Interviewer: The target is a DUF2288 domain-containing protein from Myxococcota, and its sequence, possibly one domain of the full protein, is: MRETLLASMGPIEFSDIRAHLARGAVILVDPSLDLLEVGEAVARDDKARVGTWIEKGLIGKPTLEQIEAWSKIEGPAWTSLVVQPFVLIREGVTSNEPS
The starting design is a nanobody: QVQLVESGGGSVQPGESLRLSCQASGRISDLYSIAWYRQAPGKQRELVARIRSDGSTEYGDSAWGRFTISRDNTRNTVYLQMTSLNVEDTAVYYCNGLLLGSGAVLDWDFYWGRGTQVTVSS

Backbone model:
Amino acid sequence: MRETLLASMGPIEFSDIRAHLARGAVILVDPSLDLLEVGEAVARDDKARVGTWIEKGLIGKPTLEQIEAWSKIEGPAWTSLVVQPFVLIREGVTSNEPS
Amino acid sequence: QVQLVESGGGSVQPGESLRLSCQASGRISDLYSIAWYRQAPGKQRELVARIRSDGSTEYGDSAWGRFTISRDNTRNTVYLQMTSLNVEDTAVYYCNGLLLGSGAVLDWDFYWGRGTQVTVSS
């Protein structure tokens, strides 16, 4: 499970996000969360952890205002991870360099 | 669709107690969580208390030690018992419900009541 999720993780451009938005599959994940950890919890149907993140607004559905802003950004500005049928999106691209 | 209706608000003096009620149109036990939030004039909405379907609770910093949330599934109601009220507790109190999808946790809905006013003044 973890290896399959990790293999799906990577940078994504708006044109690819747009396709997932059209089918209602996009979930926005707050930058403070570890995207792989979230993907694992979703894949395990961990209602306690996922429910808590939803309650705190750390997982949500993108608003129309956010989508409009995203449509103006070129290049891979997000990180995606697939947990079928959903695509989890976090703003920013994972860096190999220490911050 | 779930409708949430708050009641029990009113005016009280500092040090007094008040009990708020939130009644749901559907089965309240079907919601993942029910929470009370409050918003005072000029402030952001803040969590007061939450009770989850497994019975676990969470309290906001402003409610610590003074407020108790409880659920009565037979009356389909969640209560907020507030004690030792002070002027800073004056706000509109909102009931909030979270429904998680039965087969996928990422298919959720939030429901909000219209709010009930609590005023604490001497």
């Amino acid at each position: 499970m973890r290896e399959t999720l990790l293999a799906s993780m990577g940078p994504i451009e708006f044109s690819d996000i747009r396709a997932h938005l059209a089918r209602g599959a996009v979930i926005l994940v707050d930058p403070s969360l570890d995207l792989l950890e979230v993907g694992e919890a979703v894949a395990r149907d961990d209602k306690a952890r996922v429910g808590t993140w939803i309650e705190k607004g750390l997982i949500g559905k993108p608003t129309l205002e956010q989508i409009e802003a995203w449509s103006k950004i070129e290049g891979p500005a997000w990180t995606s991870l697939v947990v079928q049928p959903f695509v989890l999106i976090r703003e920013g691209v994972t860096s190999n360099e220490p911050s | 669709q779930v409708q949430l209706v708050e009641s029990g608000g009113g005016s009280v003096q500092p040090g007094e107690s008040l009990r708020l009620s939130c009644q749901a149109s559907g089965r309240i036990s079907d919601l993942y969580s029910i929470a009370w939030y409050r918003q005072a004039p000029g402030k952001q909405r803040e969590l007061v208390a939450r009770i989850r379907s497994d019975g676990s609770t969470e309290y906001g910093d402003s409610a610590w030690g003074r407020f108790t949330i409880s659920r009565d599934n037979t009356r389909n109601t969640v209560y907020l018992q507030m004690t030792s009220l002070n002027v800073e507790d004056t706000a509109v109190y909102y009931c909030n419900g979270l429904l998680l999808g039965s087969g996928a946790v990422l298919d959720w809905d939030f429901y909000w009541g219209r709010g009930t006013q609590v005023t604490v003044s001497s």
Where on the target does it sit?

Designer: On a mostly helical patch of the target, with Val42, Lys47, Ala48, Val50, Gly51, Ile54 and Glu55, plus Asp45, Ile59, Gly60 and Lys61 in loops and Ile27 and Phe86 in strands. The binder's CDR3 covers the greasy part: Leu106 and Trp108 do much of that work, helped by Leu98, Leu100, Val105 and Phe110. Its CDR1 and CDR2 gather around the target's Glu55, where Ser33 hydrogen-bonds and Arg50 and Arg52 form salt bridges. Binder numbers simply count along the chain, not by an antibody scheme. Nothing here is measured: the structures are predicted, and each verdict on binding is computed from how the modelled interface scores.

Interviewer: The starting design is the first baseline, then. The first step makes one mutation in CDR3, p.Trp108Leu. What happens?

Designer: It is predicted to diminish binding severely, so the baseline stands. Trp108 lies across the target's Ile27, Ile54, Ile59, Gly60 and Lys61. With Leu108 the model no longer places the binder with confidence, so there are no new contacts to read. Presumably leucine, smaller and without an aromatic ring, cannot cover that surface.

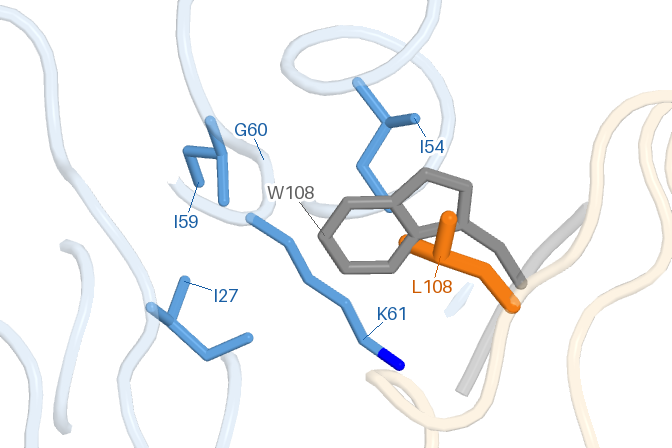
The binder's p.Trp108Leu, with the old side chain in gray, the new one in orange and the target's Ile27, Ile54, Ile59, Gly60 and Lys61 in blue. Throughout, dashed lines are the polar contacts of just the one model drawn; the text goes by what most predictions agree on, which may be fewer bonds.

Interviewer: The next step pairs a CDR1 mutation with a CDR2 one: p.Ser33Thr/p.Arg50Lys. Both look conservative. Are they?

Designer: Together they are expected to reduce affinity, and neither is kept. Thr33 still hydrogen-bonds to the target's Glu55, and Lys50 still forms a salt bridge with it. What goes is the contact that Arg50 and the neighbouring Tyr32 made along Glu55. Lysine's charged end is smaller than arginine's, which may explain the looser hold, though the pair can't be separated here.

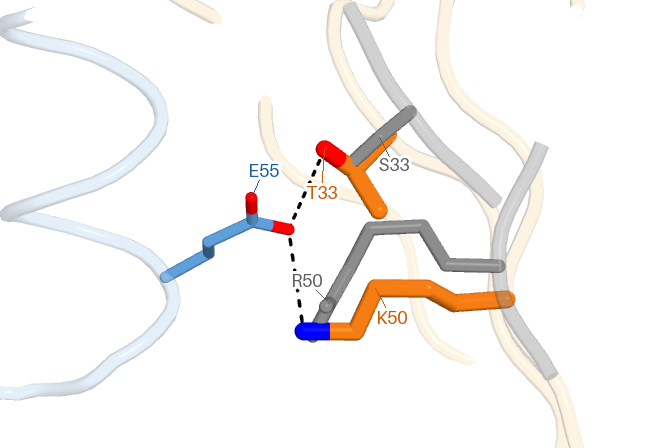
The binder's p.Ser33Thr and p.Arg50Lys beside the target's Glu55.

Interviewer: Now p.Arg52Thr/p.Phe110Tyr, one mutation in CDR2 and one in CDR3. Does removing an arginine matter?

Designer: Binding is predicted to stay about where it was, and the baseline is unchanged. Arg52 had a salt bridge to the target's Glu55, while Thr52 has no steady contact. Tyr110 rests on the target's Ile54 just as Phe110 did. Elsewhere, the backbones of Gly103 and Ala104 gain hydrogen bonds to the target's Asp45. The loss may be tolerable because Arg50 still supplies a positive charge for Glu55.

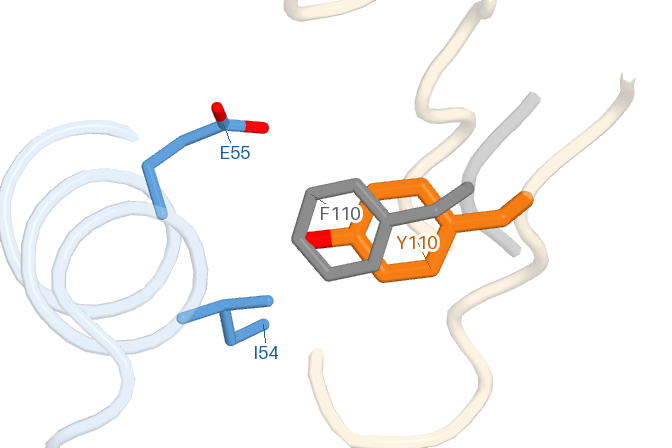
The binder's p.Phe110Tyr near the target's Ile54 and Glu55.

Interviewer: p.Arg50Lys returns in the next step, this time with a CDR3 mutation: p.Arg50Lys/p.Ala104Ile. Does the new partner change the picture?

Designer: No, this pair too is expected to reduce affinity, and the baseline holds. Lys50 now lies along the target's Glu55 but lacks the salt bridge, whereas Arg50 had both. Ile104 touches the target's Phe86, as Ala104 did. Lysine at 50 features in two losing pairs with different partners, which makes it a suspect without proving the case.

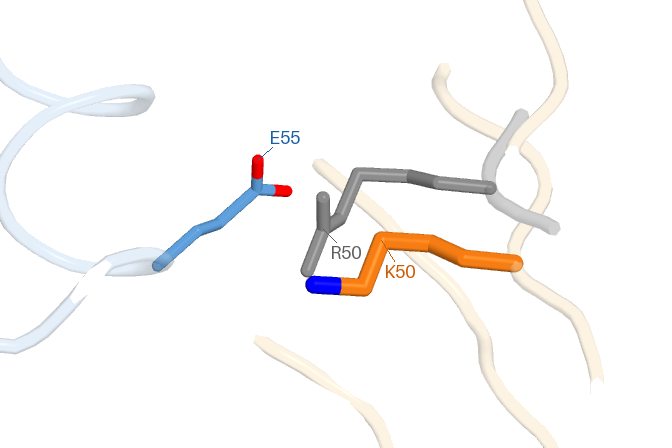
The binder's p.Arg50Lys beside the target's Glu55.

Interviewer: Back to position 108, with a second CDR3 mutation: p.Ser102Pro/p.Trp108Phe. How does this one fare?

Designer: It is predicted to boost binding, so Pro102 and Phe108 enter the baseline. Phe108 gives up the target's Ile27 and Ile59 but keeps Ile54, Gly60 and Lys61, and its backbone gains a hydrogen bond to Lys61. Val105's backbone gains one to Asp45. Ser102 only grazed Lys47, and Pro102 has no steady contact. A smaller ring that is still aromatic seems to suit this spot, but the two mutations share the credit.

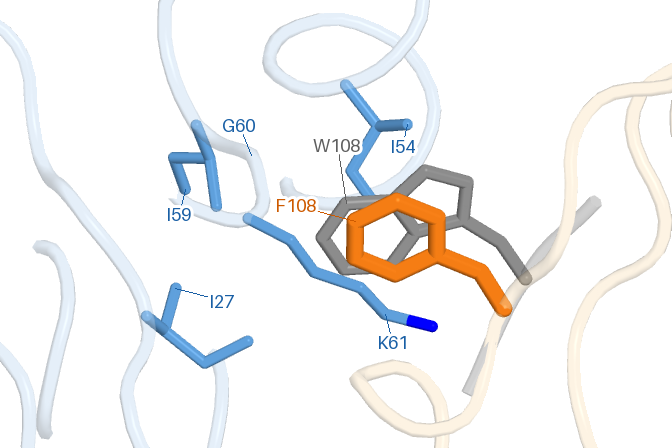
The binder's p.Trp108Phe with the target's Ile27, Ile54, Ile59, Gly60 and Lys61.

Interviewer: On that baseline, the next step is p.Ala104Tyr/p.Phe108Lys. What does a lysine do at 108?

Designer: The pair is predicted to diminish binding drastically, and the baseline stays. The model finds no trustworthy placement, so neither new side chain has contacts to report. Phe108 had been resting on the target's Ile54, Gly60 and Lys61. A lysine there loses the aromatic surface and brings positive charge towards Lys61, a likely problem, though Tyr104 may contribute.

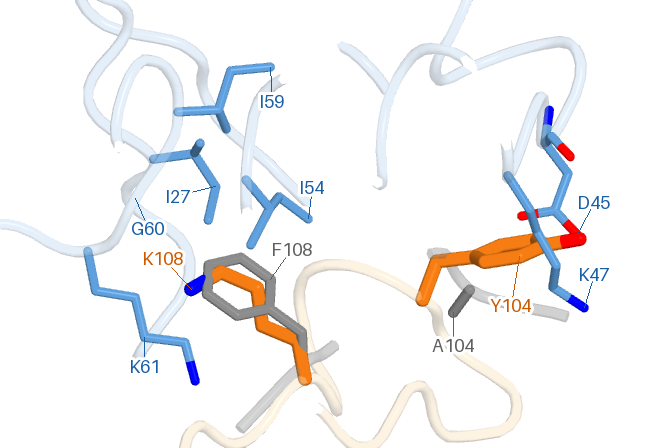
The binder's p.Ala104Tyr and p.Phe108Lys, laid onto the earlier design's pose, with the target's Ile27, Asp45, Lys47, Ile54, Ile59, Gly60 and Lys61.

Interviewer: Next comes a single, subtle CDR3 mutation, p.Leu100Ile. Does the shape of the side chain matter?

Designer: Hardly: affinity is expected to remain roughly level, and Leu100 stays in the baseline. Leu100 sits against the target's Lys47, while Ile100 just grazes Gly51. Ala104 picks up contact with Phe86. The two side chains are equally greasy and the same size, which fits the flat result.

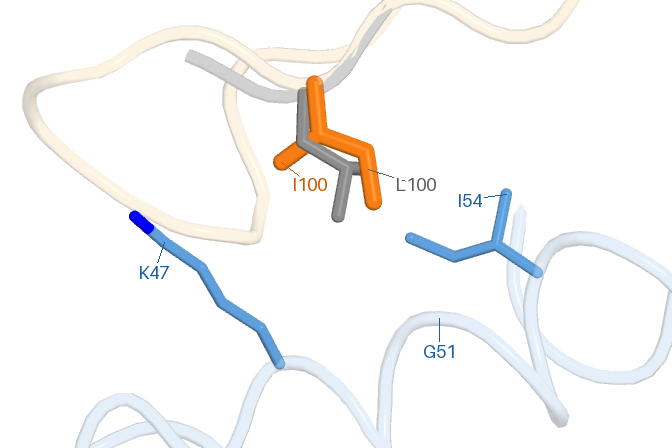
The binder's p.Leu100Ile near the target's Lys47, Gly51 and Ile54.

Interviewer: Then p.Ala104Asn, again alone. Is a polar side chain welcome there?

Designer: It is expected to enhance affinity, and as the only mutation it earns the credit. Asn104 joins the baseline. Ala104 had only slight contact with the target's Asp45, whereas Asn104 reaches Phe86. In CDR2, Glu58 gains a salt bridge with the target's Lys56, although Arg50 now sits near that same positive charge. A compact polar group probably suits this edge of the site.

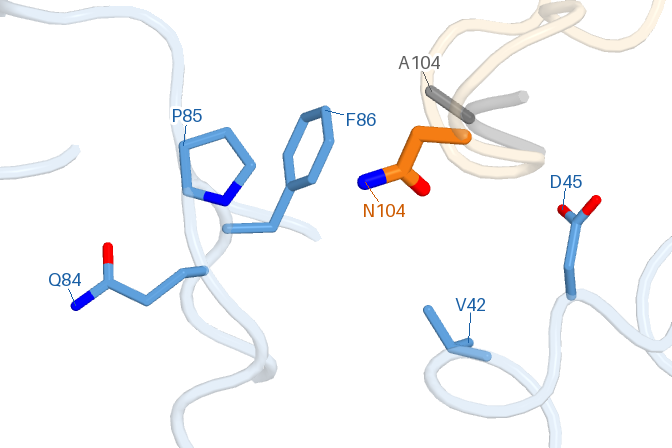
The binder's p.Ala104Asn with the target's Val42, Asp45, Gln84, Pro85 and Phe86.

Interviewer: The following step changes two more CDR3 positions, p.Gly101Pro/p.Asp107Glu. Any effect?

Designer: None to speak of: binding is predicted to hold steady, and neither mutation is carried forward. Pro101 has only a light touch on the target's Asp45, where Gly101 had one on Lys47. Glu107 lies against Phe86 just as Asp107 did, keeping the same charge. Gly103's backbone gains a hydrogen bond to Asp45, but Asn104 loses Phe86, so gains and losses may roughly cancel.

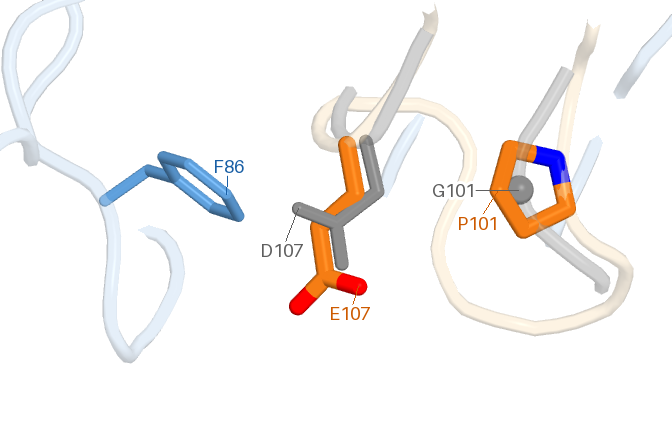
The binder's p.Gly101Pro and p.Asp107Glu near the target's Phe86.

Interviewer: p.Leu100Ile comes back in the next step, now as p.Leu100Ile/p.Val105Pro. Does the company help?

Designer: The pair is predicted to boost binding, so Ile100 and Pro105 go into the baseline. Oddly, the contacts shrink. Ile100 merely brushes the target's Gly51 and Ile54, where Leu100 rested on Lys47 and Gly51. Pro105 keeps Val42, Asp45 and Val50 but drops Lys47. The contacts don't explain the gain. Since p.Leu100Ile alone was neutral on an earlier baseline, p.Val105Pro is the likelier source, but that remains an inference.

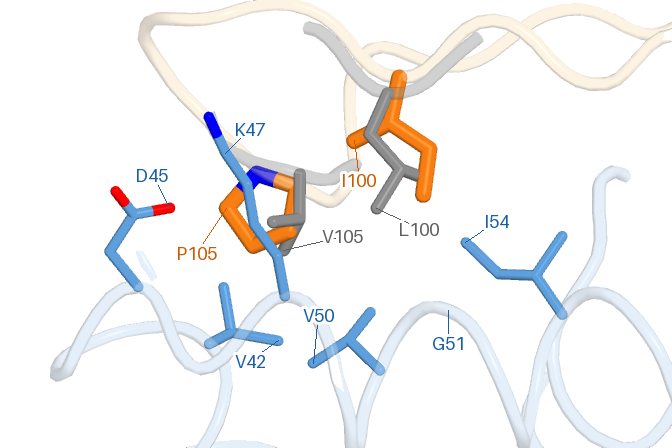
The binder's p.Leu100Ile and p.Val105Pro with the target's Val42, Asp45, Lys47, Val50, Gly51 and Ile54.

Interviewer: Now a triple, one mutation in CDR2 and two in CDR3: p.Arg50Ile/p.Leu98Phe/p.Ile100Asp. What comes of it?

Designer: Affinity is expected to fall sharply, and the baseline is untouched. The predicted complex is too uncertain to read contacts from. Before, Arg50 held the target's Glu55 by contact and salt bridge, Leu98 rested on Ile54, and Ile100 touched Gly51 and Ile54 lightly. Ile50 has no charge to offer Glu55, a plausible part of the trouble, but three changes at once leave the blame shared.

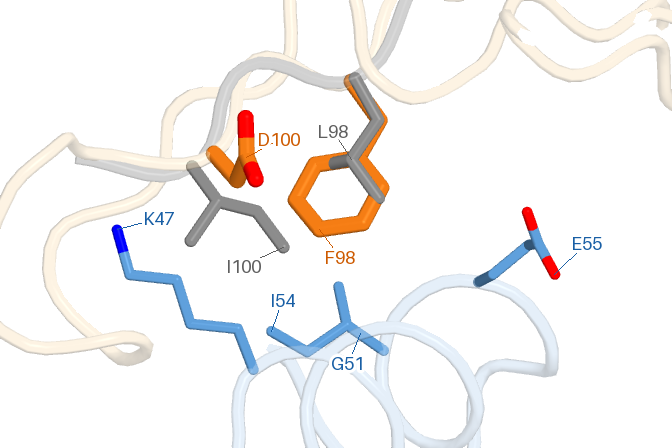
The binder's p.Leu98Phe and p.Ile100Asp near the target's Lys47, Gly51, Ile54 and Glu55.

Interviewer: Another triple touches all three loops: p.Tyr32Thr/p.Arg50Tyr/p.Asp107Asn. Can a tyrosine stand in for Arg50?

Designer: Not in this combination, which is predicted to diminish binding heavily; the baseline stays. Tyr50 hydrogen-bonds to the target's Thr52 and still lies along Glu55, but the salt bridge is gone. Thr32 loses Tyr32's contact with Gly51 and Glu55, while Asn107 grazes Phe86 as Asp107 did. The salt bridge between the binder's Asp109 and the target's Lys61 also disappears. Leu98 and Ile100 gain contacts, evidently not enough. The missing positive charge at 50 is a reasonable suspect.

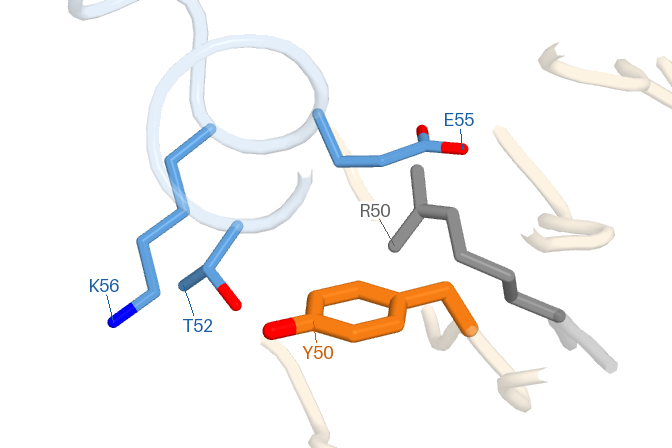
The binder's p.Arg50Tyr with the target's Thr52, Glu55 and Lys56.

Interviewer: Position 32 changes again in p.Tyr32His/p.Gly101Ser/p.Phe110Met. How does this triple do?

Designer: It is expected to enhance affinity, and His32, Ser101 and Met110 join the baseline. His32 keeps the target's Gly51 but lets go of Glu55. Ser101 has the same faint contact with Lys47 as Gly101, and Met110 still rests on Ile54. The gains appear next door: Leu98 reaches Glu55, while Ile100 and Pro105 both reach Lys47. A smaller ring at 32 may leave the neighbours more room, but no single mutation can claim the result.

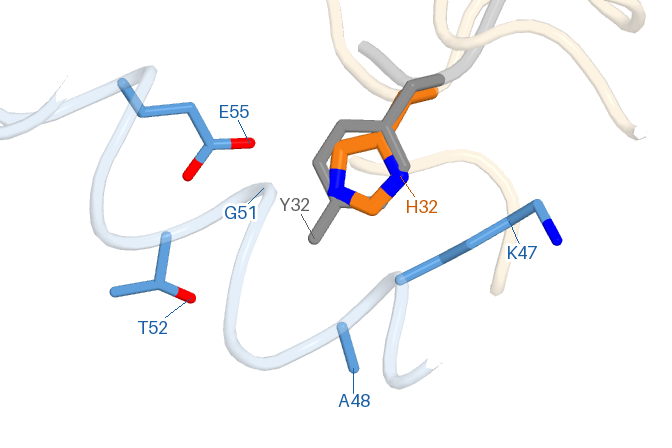
The binder's p.Tyr32His near the target's Lys47, Ala48, Gly51, Thr52 and Glu55.

Interviewer: With those in place, the next step is p.Leu98Tyr/p.Leu106Pro, both in CDR3. What do the predictions say?

Designer: Binding is predicted to drop steeply, so both leucines remain. The model loses its confident placement. Leu98 had covered the target's Ile54 and Glu55, and Leu106 had filled the greasy area formed by Ile27, Val42 and Phe86. Proline is smaller than leucine and probably fills that area poorly, though Tyr98 could be at fault too.

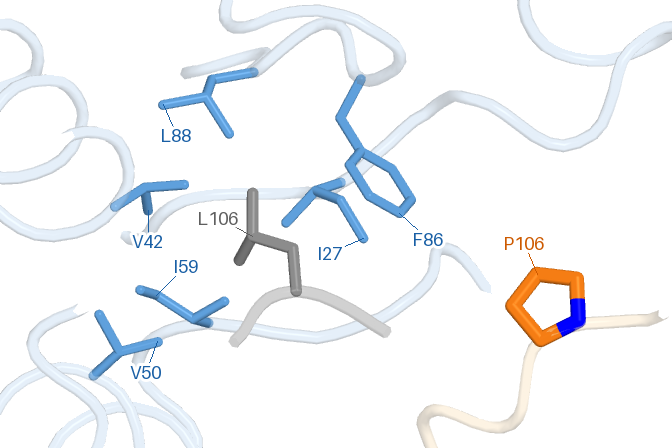
The binder's p.Leu106Pro, laid onto the earlier design's pose, with the target's Ile27, Val42, Val50, Ile59, Phe86 and Leu88.

Interviewer: Then p.Ser33Thr/p.Pro105Thr/p.Leu106Phe. Does a bigger greasy side chain at 106 do better?

Designer: Not here: affinity is expected to decline greatly, and the baseline is kept. Phe106 holds the target's Ile27, Val42 and Phe86 and even adds Leu88, while Thr33 keeps its hydrogen bond to Glu55. But Thr105 only skims Val42, Asp45 and Val50, and has lost Lys47. His32 loses Gly51, Leu98 loses Glu55, and Pro102's backbone loses its hydrogen bond to Lys47. Perhaps the larger ring at 106 disturbs the surrounding fit, but the changes are not separated.

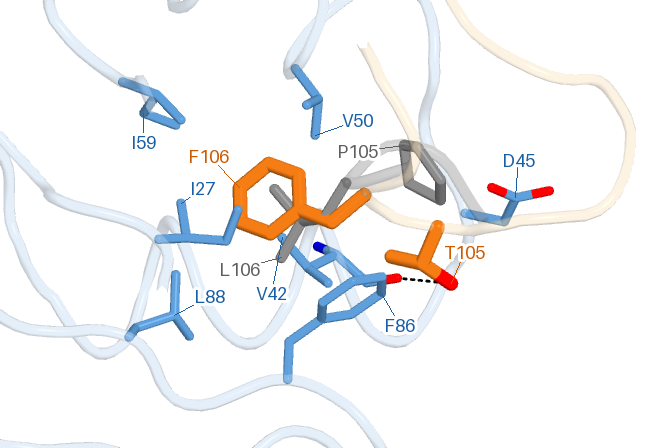
The binder's p.Pro105Thr and p.Leu106Phe with the target's Ile27, Val42, Asp45, Val50, Ile59, Phe86 and Leu88.

Interviewer: And p.Pro105Ala/p.Leu106Tyr/p.Asp107Glu, three neighbours in CDR3?

Designer: This is predicted to diminish binding by a wide margin, and the baseline does not move. Ala105 gains a backbone hydrogen bond to the target's Asp45 but loses Val42. Tyr106 touches the same three residues as Leu106, and Glu107 lies more firmly on Phe86. Meanwhile Ile100 loses Lys47 and Phe108 loses its contact with Lys61. Those losses look modest for so large a drop, so the contacts explain it only in part. A ring at 106 may again be too bulky.

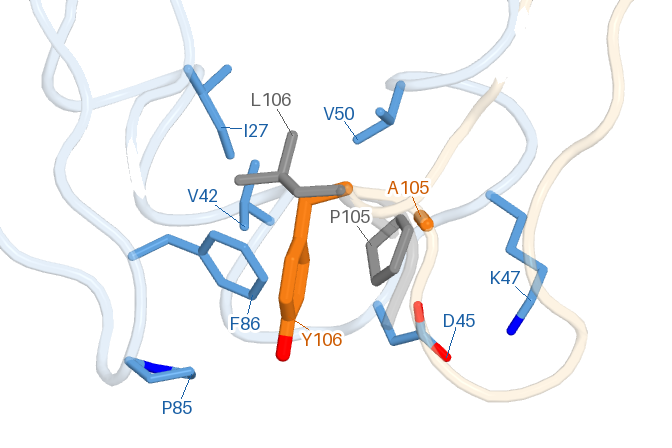
The binder's p.Pro105Ala and p.Leu106Tyr near the target's Ile27, Val42, Asp45, Lys47, Val50, Pro85 and Phe86.

Interviewer: Which design comes out on top?

Designer: The baseline from the p.Tyr32His/p.Gly101Ser/p.Phe110Met step, which is predicted to bind far better than the starting design. It also carries Ile100, Pro102, Asn104, Pro105 and Phe108.
Best design: QVQLVESGGGSVQPGESLRLSCQASGRISDLHSIAWYRQAPGKQRELVARIRSDGSTEYGDSAWGRFTISRDNTRNTVYLQMTSLNVEDTAVYYCNGLLISPGNPLDFDMYWGRGTQVTVSS

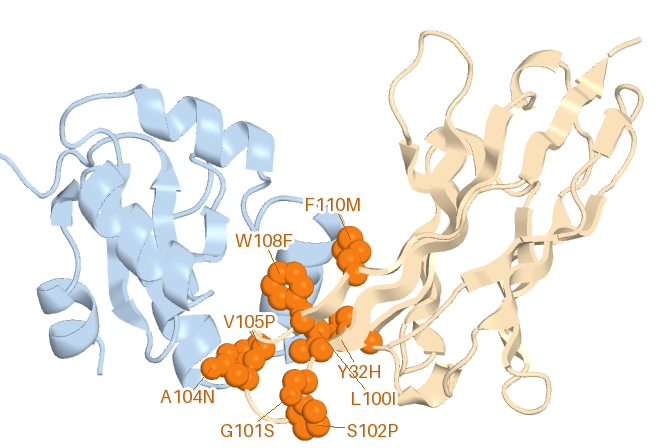
The whole final complex, with the target in pale blue, the binder in pale orange and the side chains that differ from the start as orange spheres.

Interviewer: So what does this target want from a binder?

Designer: The predictions favor a greasy CDR3 centre with a positive charge beside it. At 106, keep leucine against Ile27, Val42 and Phe86; proline, phenylalanine and tyrosine all appear in steps that fall sharply, though always with other mutations. At 108, use an aromatic side chain over Ile54, Gly60 and Lys61. Phenylalanine arrives in a winning pair, leucine alone fails badly, and lysine fails in company.

At 50, arginine is the safest partner for the target's Glu55: lysine, isoleucine and tyrosine all sit in losing combinations. Arg52 seems less critical. At 104, asparagine is the clearest gain, because it was tested alone; isoleucine and tyrosine there belong to losing pairs. Proline at 105 looks favorable, with less certainty.

Some positions are forgiving. Leucine and isoleucine are nearly equal at 100, and phenylalanine, tyrosine and methionine all keep contact with Ile54 from 110. Avoid giving up the greasy cover at 106 and 108 or the positive charge at 50, and don't assume that more contact brings a better predicted affinity: Phe106 gains a contact in a step that still falls badly.